The starting design is a 91-residue minibinder that rests four strands and a loop against a bacterial SiaC family regulatory phosphoprotein domain-containing protein.

Starting design: SKTIAELARELLEEAVRENARVQARYRGWMFDVVYDSEEDLTYIEAASRKYRELFIISRGKGKLSIESSIPVDKFSPEVKEAFEEALKLFN

Target: MTRFSVQATSSSPHIEFDPETMSFEIKGESYPENCWAFYGPMFDWLETFFSGINGDRVEINMEILYFNSSSSKTFMDFFDMLDDQAEQGNNIVVNWRYHEENESAMECGEEFMEDVSCIKFNLVEFNDESEC

A model of the two together, with the target as the first chain:
């Protein structure tokens, strides 16, 4: 299965899903003009990916600096899909990374963490020193 | 004690005042409101975390556009009320 890769723009994140390492990344800002058009291919790829795994560990690293309401809804749908996968026996880990100065991202992560039930959802704070 | 309809109106007033995008989270809602005088754009996007429901109301160059995650007549009552009140802000 080929990796899913999307280059970041000023309004949409970098997405890099590597099915061989099972390490997935979504990073940047998310307020695409058409959220369904941007994220639809990602959901199609994920449906195929999850149909081909069983009892595997998948790690998702999210670092979203800013996002709009439609992206928030999309992330809720994404986490619902991940919860279903965890309920089916996959080991799903989400690392919600936020900069220590970004209180809004931290609070959004806390809200998402409250909404999930089966996935392991980690709030991961970073600062400029921890990037070295 | 603020209603969702009151929040939408306040955010639109702020967006117009600042000629900018304004975002707020309140009682499980996330709002994104844009006013751009150069593009003749007014835009309200709202999502309810509790109901997993979303609507987008925009007017650009005189054209009103509505998008929703489910048919508007199927919205949960709270979301439908918020949608109807937000729609009134567009005349």
């Amino acid at each position: 299965m080929t990796r899913f890769s999307v280059q970041a723009t000023s309004s949409s994140p970098h997405i890099e899903f590597d099915p061989e390492t099972m390490s997935f990344e979504i990073k940047g800002e998310s307020y695409p003009e058409n959220c369904w058009a941007f994220y639809g291919p990602m959901f199609d790829w994920l449906e195929t990916f999850f149909s081909g795994i069983n009892g595997d560990r998948v790690e998702i690293n999210m670092e979203i600096l800013y996002f709009n309401s439609s992206s928030s809804k999309t992330f809720m749908d994404f986490f619902d899909m991940l919860d279903d996968q965890a309920e089916q026996g996959n080991n799903i880990v989400v690392n919600w990374r936020y900069h220590e100065e970004n209180e809004s991202a931290m609070e959004c992560g806390e809200e998402f963490m409250e909404d999930v039930s089966c996935i392991k959802f980690n709030l991961v704070e970073f600062n400029d020193e921890s990037e070295c | 004690s603020k209603t969702i309809a009151e929040l939408a109106r306040e955010l639109l007033e702020e967006a117009v005042r600042e000629n900018a995008r304004v975002q707020a989270r309140y009682r499980g809602w996330m709002f994104d409101v844009v006013y751009d005088s150069e593009e003749d754009l007014t835009y309200i996007e709202a999502a309810s975390r509790k109901y997993r429901e979303l609507f987008i109301i925009s007017r650009g160059k005189g054209k009103l556009s509505i998008e929703s995650s489910i048919p508007v007549d199927k919205f949960s009552p709270e979301v439908k009320e918020a949608f109807e009140e937000a729609l009134k802000l567009f005349n």

Binder residues Gln23, Met30, Asp32, Glu45, Ala47 and Leu54 gather around target Tyr66 through Ser70, where a loop enters a helix. Binder Arg25, Arg49 and Arg52 form salt bridges with acidic residues on the target's helices. All structures and binding changes here are computed, not measured: a model scores predicted interfaces. Each variant is compared with the baseline, the best design so far.

## Variant 1: Phe31Val

Problem: What follows when Phe31Val puts a smaller side chain on the binder's second strand?

Solution: The variant scores far above the start and becomes the baseline. Both residues only graze target Ser69, so direct contacts do not explain the gain. Valine favors strands and may help settle the sheet. Among other shifts, binder Arg21 now meets target Tyr31, and binder Glu45 hydrogen-bonds to target Asn68.

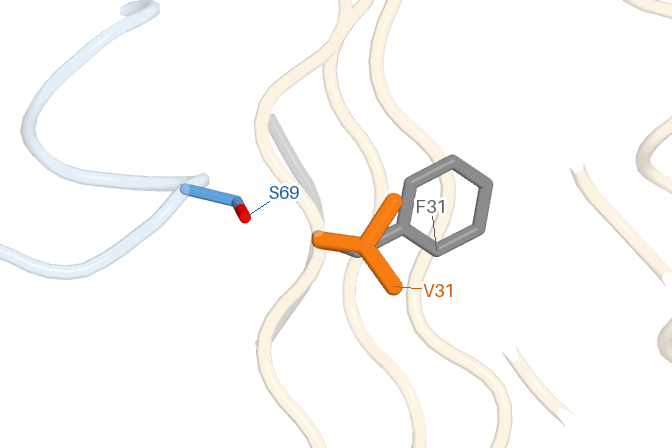
Phe31Val beside target Ser69, with the old side chain gray, the new one orange and the target blue. Dashes in these pictures mark polar contacts in a single prediction; the text counts only contacts that most of the models share.

## Variant 2: Gln23Tyr

Problem: How does the first strand take to the aromatic ring of Gln23Tyr?

Solution: The mutation is predicted to be very harmful. Glutamine lies against target Tyr66 and hydrogen-bonds to the backbone of target Phe67. The variant cannot be placed reliably, perhaps because the bulky ring cannot reproduce that bond.

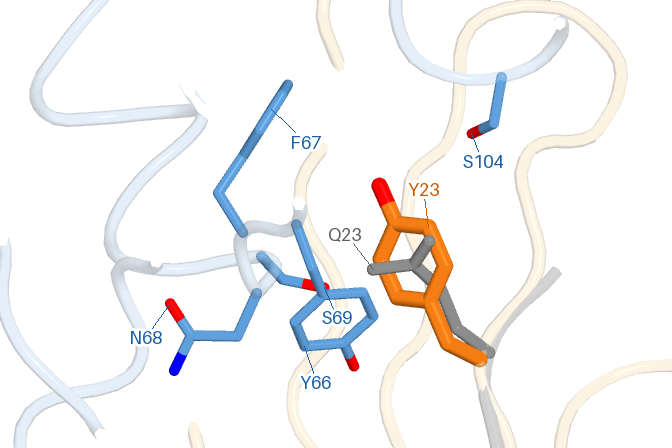
Gln23Tyr overlaid on the baseline pose, near target Tyr66 and Phe67.

## Variant 3: Met30Ala

Problem: What does trimming a second-strand side chain with Met30Ala do?

Solution: It is expected to reduce affinity sharply. Methionine touches target Phe67, Asn68, Ser69 and Ser72. With alanine, the binder's placement is uncertain, and a lone methyl probably leaves much of that patch uncovered.

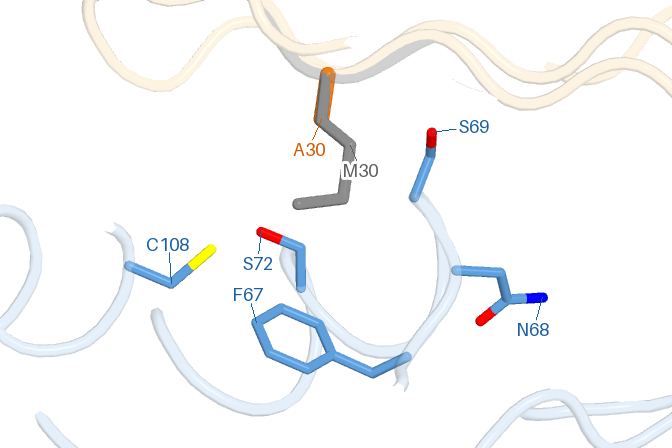
Met30Ala overlaid on the baseline pose, near target Phe67, Ser69 and Ser72.

## Variant 4: Glu45Asp

Problem: Glu45Asp shortens an acid on the third strand. Does length matter?

Solution: The modelled interface deteriorates. Glutamate hydrogen-bonds to the side chains of target Asn68 and Ser70. Aspartate keeps a bond to the Ser70 backbone but loses those two, presumably for lack of reach. Binder Asp32 also loses hydrogen bonds to target Ser69.

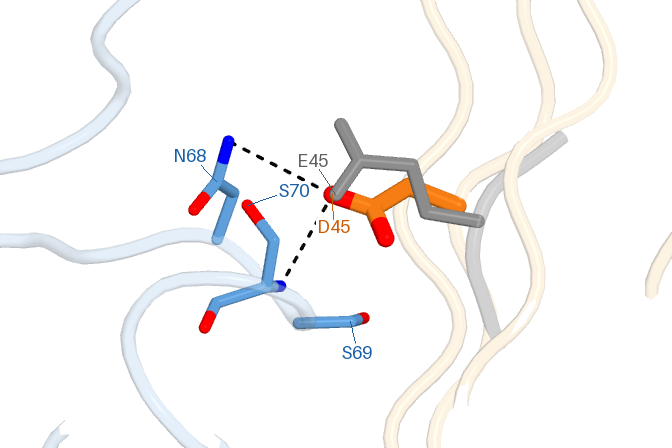
Glu45Asp with target Asn68, Ser69 and Ser70.

## Variant 5: Arg25Val

Problem: How does Arg25Val, a small branched residue on the first strand, fare?

Solution: It scores far below the baseline. Arginine forms salt bridges with target Glu107 and Glu111 and leans on Cys108. Short, uncharged valine hardly reaches them, and the missing charge pairs likely account for the drop.

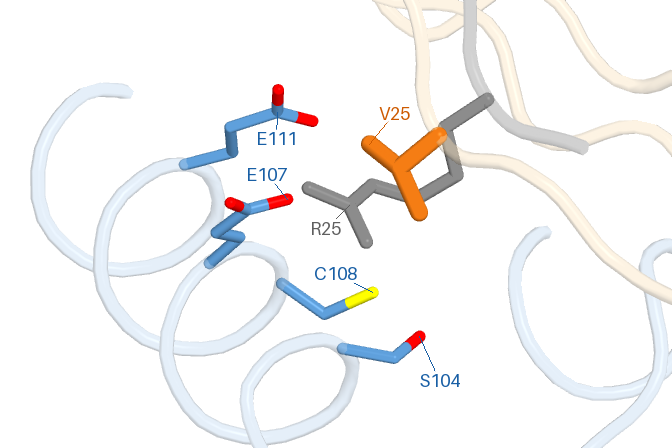
Arg25Val facing target Glu107, Cys108 and Glu111.

## Variant 6: Arg49Lys

Problem: Arg49Lys exchanges one positive loop residue for another. What is the effect?

Solution: The swap is predicted to diminish binding greatly. Arginine pairs with target Glu114 and Asp115 while resting against Met76 and Glu111. The lysine variant yields no dependable pose. Charge alone seems insufficient, perhaps because arginine's broad guanidinium group can span several partners.

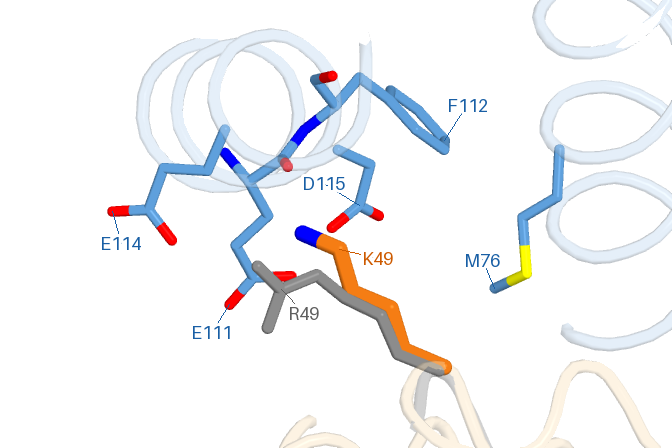
Arg49Lys overlaid on the baseline pose, near target Met76, Glu114 and Asp115.

## Variant 7: Met30Phe

Problem: What happens when Met30Phe supplies a larger hydrophobic group?

Solution: This variant falls far below the baseline in score. Methionine fits along target Phe67, Asn68, Ser69 and Ser72, whereas phenylalanine leaves the docking in doubt. Since alanine also does poorly, the site may need a side chain both long and flexible.

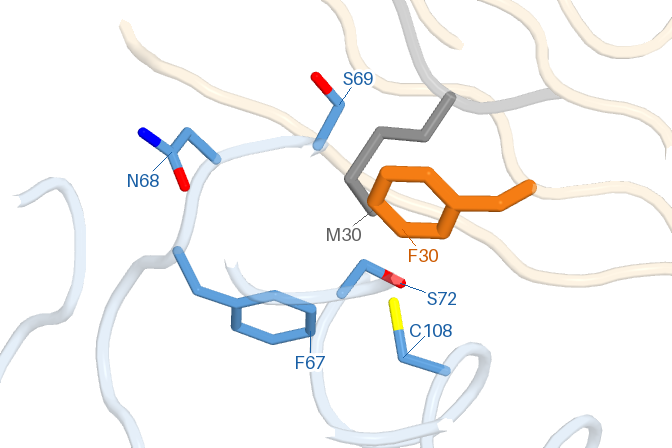
Met30Phe with target Phe67, Asn68, Ser69 and Ser72.

## Variant 8: Asp32Ser

Problem: Asp32Ser trades a second-strand carboxylate for a hydroxyl. How do they compare?

Solution: Serine is expected to reduce affinity severely. Aspartate hydrogen-bonds to target Tyr66 and to both the side chain and backbone of target Ser69. No trustworthy arrangement emerges with serine, whose single hydroxyl probably cannot sustain that network.

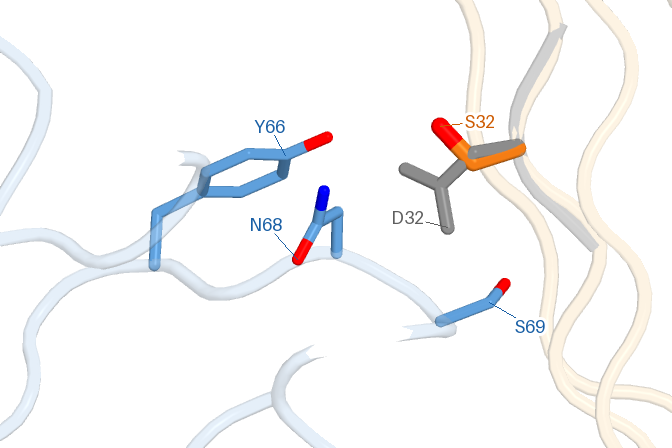
Asp32Ser overlaid on the baseline pose, near target Tyr66, Asn68 and Ser69.

## Variant 9: Arg25Tyr

Problem: What comes of Arg25Tyr, which offers a large ring with a polar tip?

Solution: The prediction is that it is strongly harmful. Neutral tyrosine cannot make arginine's salt bridges to target Glu107 and Glu111, and the model finds no convincing placement. Together with valine, this suggests a need for positive charge at long reach.

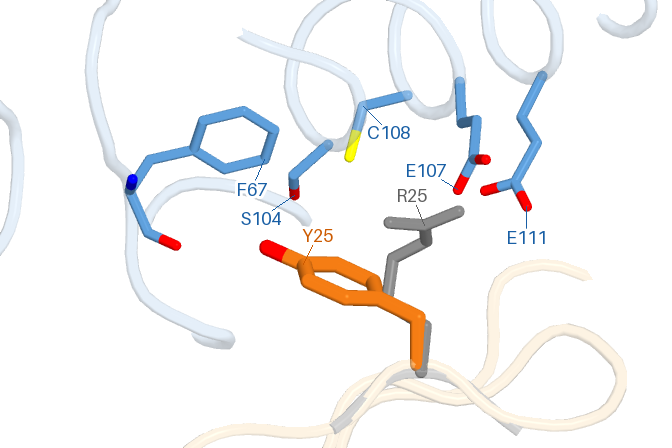
Arg25Tyr overlaid on the baseline pose, near target Glu107, Cys108 and Glu111.

## Variant 10: Gly60Arg

Problem: Gly60Arg adds a charged side chain to the fourth strand. How does the interface respond?

Solution: The modelled interface improves, and the mutation joins Phe31Val in the baseline. Glycine has no lasting contact with the target, while arginine forms a salt bridge with target Glu33. That pair apparently outweighs the lost packing of binder Arg49 against target Asp115.

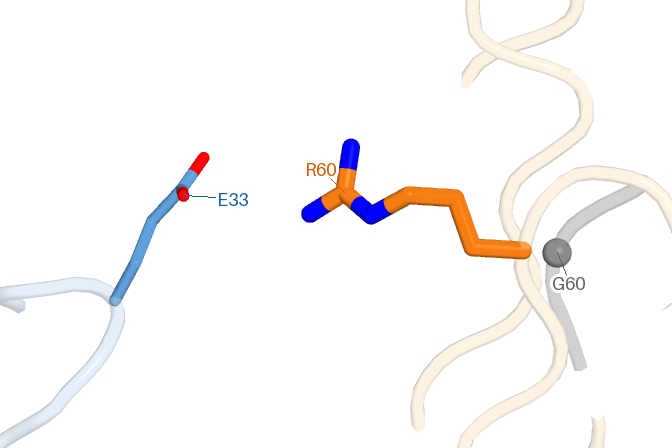
Gly60Arg with target Glu33.

## Variant 11: Ala47Leu

Problem: What does the extra bulk of Ala47Leu do on the third strand?

Solution: It is predicted to boost binding and is carried forward. Alanine touches only target Ser69, but leucine also reaches Ser72, Lys73 and Met76. Filling space along this helix probably more than repays small losses, including backbone hydrogen bonds from binder Asp32 and Glu45 to target Ser69.

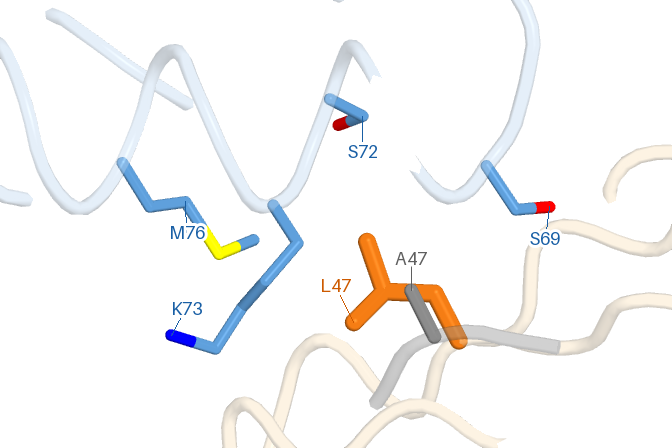
Ala47Leu against target Ser69, Ser72, Lys73 and Met76.

## Variant 12: Gln23Ile

Problem: Gln23Ile replaces an amide with a branched hydrocarbon. Where does it rank?

Solution: It scores far below the baseline. Isoleucine still touches target Tyr66 but cannot make glutamine's hydrogen bond to the Phe67 backbone. Binder Asp32 also loses its bonds to target Tyr66 and the Ser69 backbone. As with tyrosine, bulk seems a poor substitute for a well-placed amide.

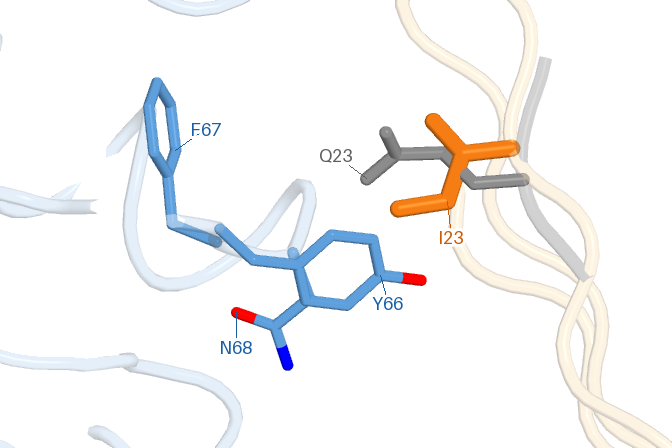
Gln23Ile with target Tyr66, Phe67 and Asn68.

## Variant 13: Met30Arg

Problem: How does the long, flexible, charged side chain of Met30Arg perform?

Solution: It is predicted to diminish binding. Arginine gains contacts with target Phe67 and Asn68, including a hydrogen bond to the Phe67 backbone, but gives up methionine's contact with Ser72. Binder Asp32, Glu45 and Leu47 lose links to target Tyr66, Ser70 and Met76, respectively. Disturbing these neighbors may cost more than the new contacts return.

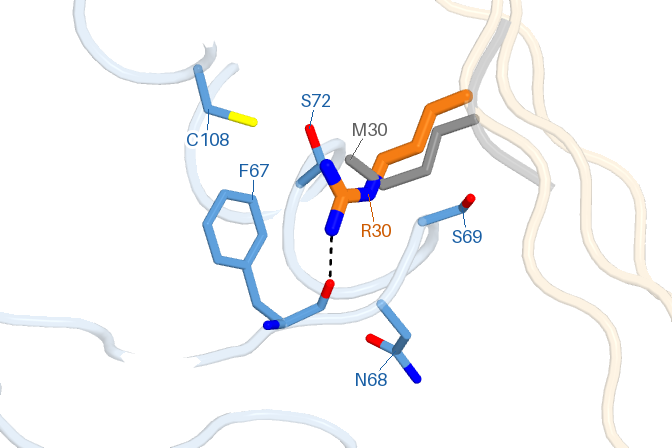
Met30Arg with target Phe67, Asn68, Ser69 and Ser72.

## Variant 14: Arg60Lys

Problem: Does the choice of positive group matter in Arg60Lys?

Solution: The mutation is predicted to be harmless, scoring about level with the baseline, which keeps arginine. Either residue forms the salt bridge with target Glu33. Unlike binder position 49, this site has one partner and seems content with either cation.

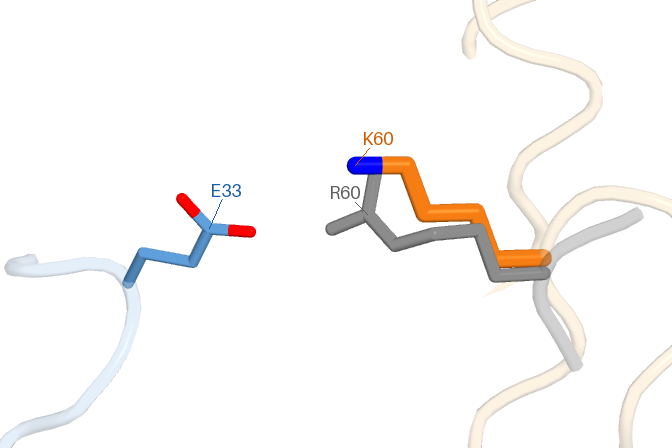
Arg60Lys with target Glu33.

## Variant 15: Leu54Phe

Problem: What results when Leu54Phe places an aromatic ring on the fourth strand?

Solution: The modelled interface deteriorates sharply. Leucine nestles among target Trp36, Ser69, Ser70 and Lys73. Phenylalanine, though larger, keeps only the last two, and binder Leu47 loses touch with target Met76. The flat ring likely has an unsuitable shape for this space.

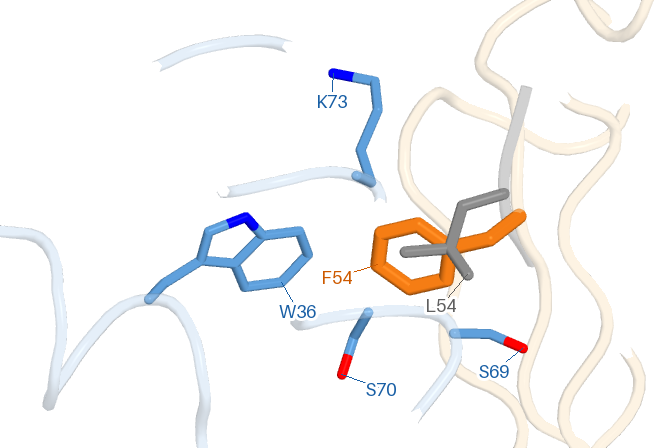
Leu54Phe with target Trp36, Ser69, Ser70 and Lys73.

## Variant 16: Leu47Glu

Problem: Leu47Glu puts an acid near target Lys73. What does the model make of it?

Solution: A large reduction in affinity is expected. Glutamate hydrogen-bonds to target Ser72, but forms no salt bridge with Lys73 and lacks leucine's contact with Met76. Binder Arg49 also leaves target Met76, and binder Arg52 loses its salt bridge to target Asp115. Partly burying an unpaired charge is a plausible cause.

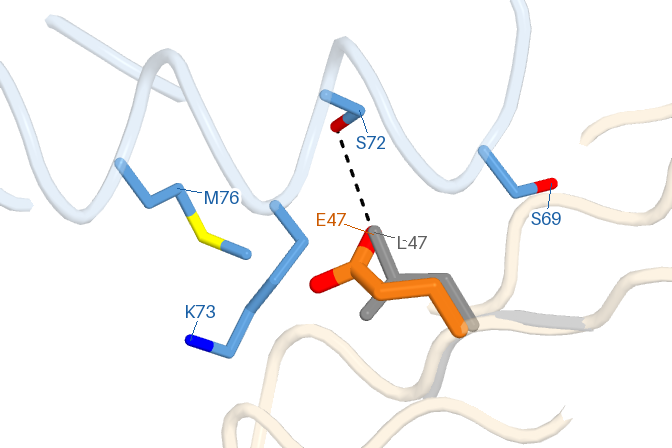
Leu47Glu with target Ser69, Ser72, Lys73 and Met76.

## What the target wants

The best design is variant 11, Phe31Val+Ala47Leu+Gly60Arg, which scores far above the start and has a confidently predicted interface.

Its sequence: SKTIAELARELLEEAVRENARVQARYRGWMVDVVYDSEEDLTYIEALSRKYRELFIISRRKGKLSIESSIPVDKFSPEVKEAFEEALKLFN

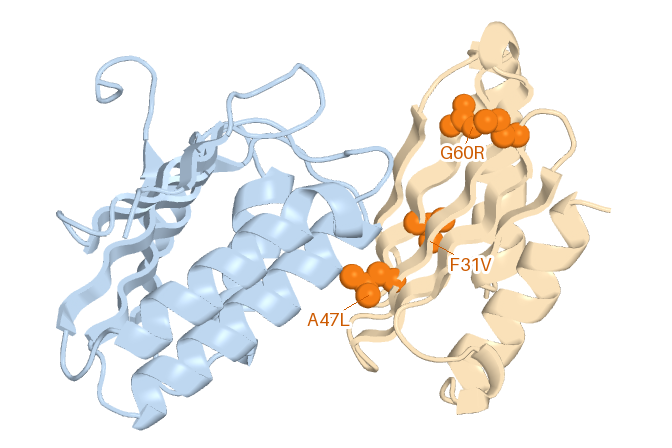
The final complex, with the target pale blue, the binder pale orange and the side chains that differ from the start as orange spheres.

The predictions favor precise polar groups around target Tyr66 through Ser70: an amide at binder Gln23, a short acid at Asp32 and a longer acid at Glu45. Beside these they favor nonaromatic hydrophobic residues, with binder Met30, Leu47 and Leu54 covering the target helix from Ser69 to Met76. Valine is strongly preferred to phenylalanine at binder position 31, probably for indirect reasons.

The target's acids call for positive partners. In the final model, binder Arg25 pairs with target Glu107 and Glu111, and binder Arg49 with Glu111. Binder Arg52, never varied, pairs with target Asp80 and Asp115. Arginine or lysine at binder position 60 serves target Glu33.

On the binder, the predictions argue against aromatic rings at 23, 25, 30 and 54, shorter side chains at 30, 32 and 45, and a nonpolar residue at 23. They also disfavor removing the charge at 25, using lysine at 49, or introducing arginine at 30 or glutamate at 47.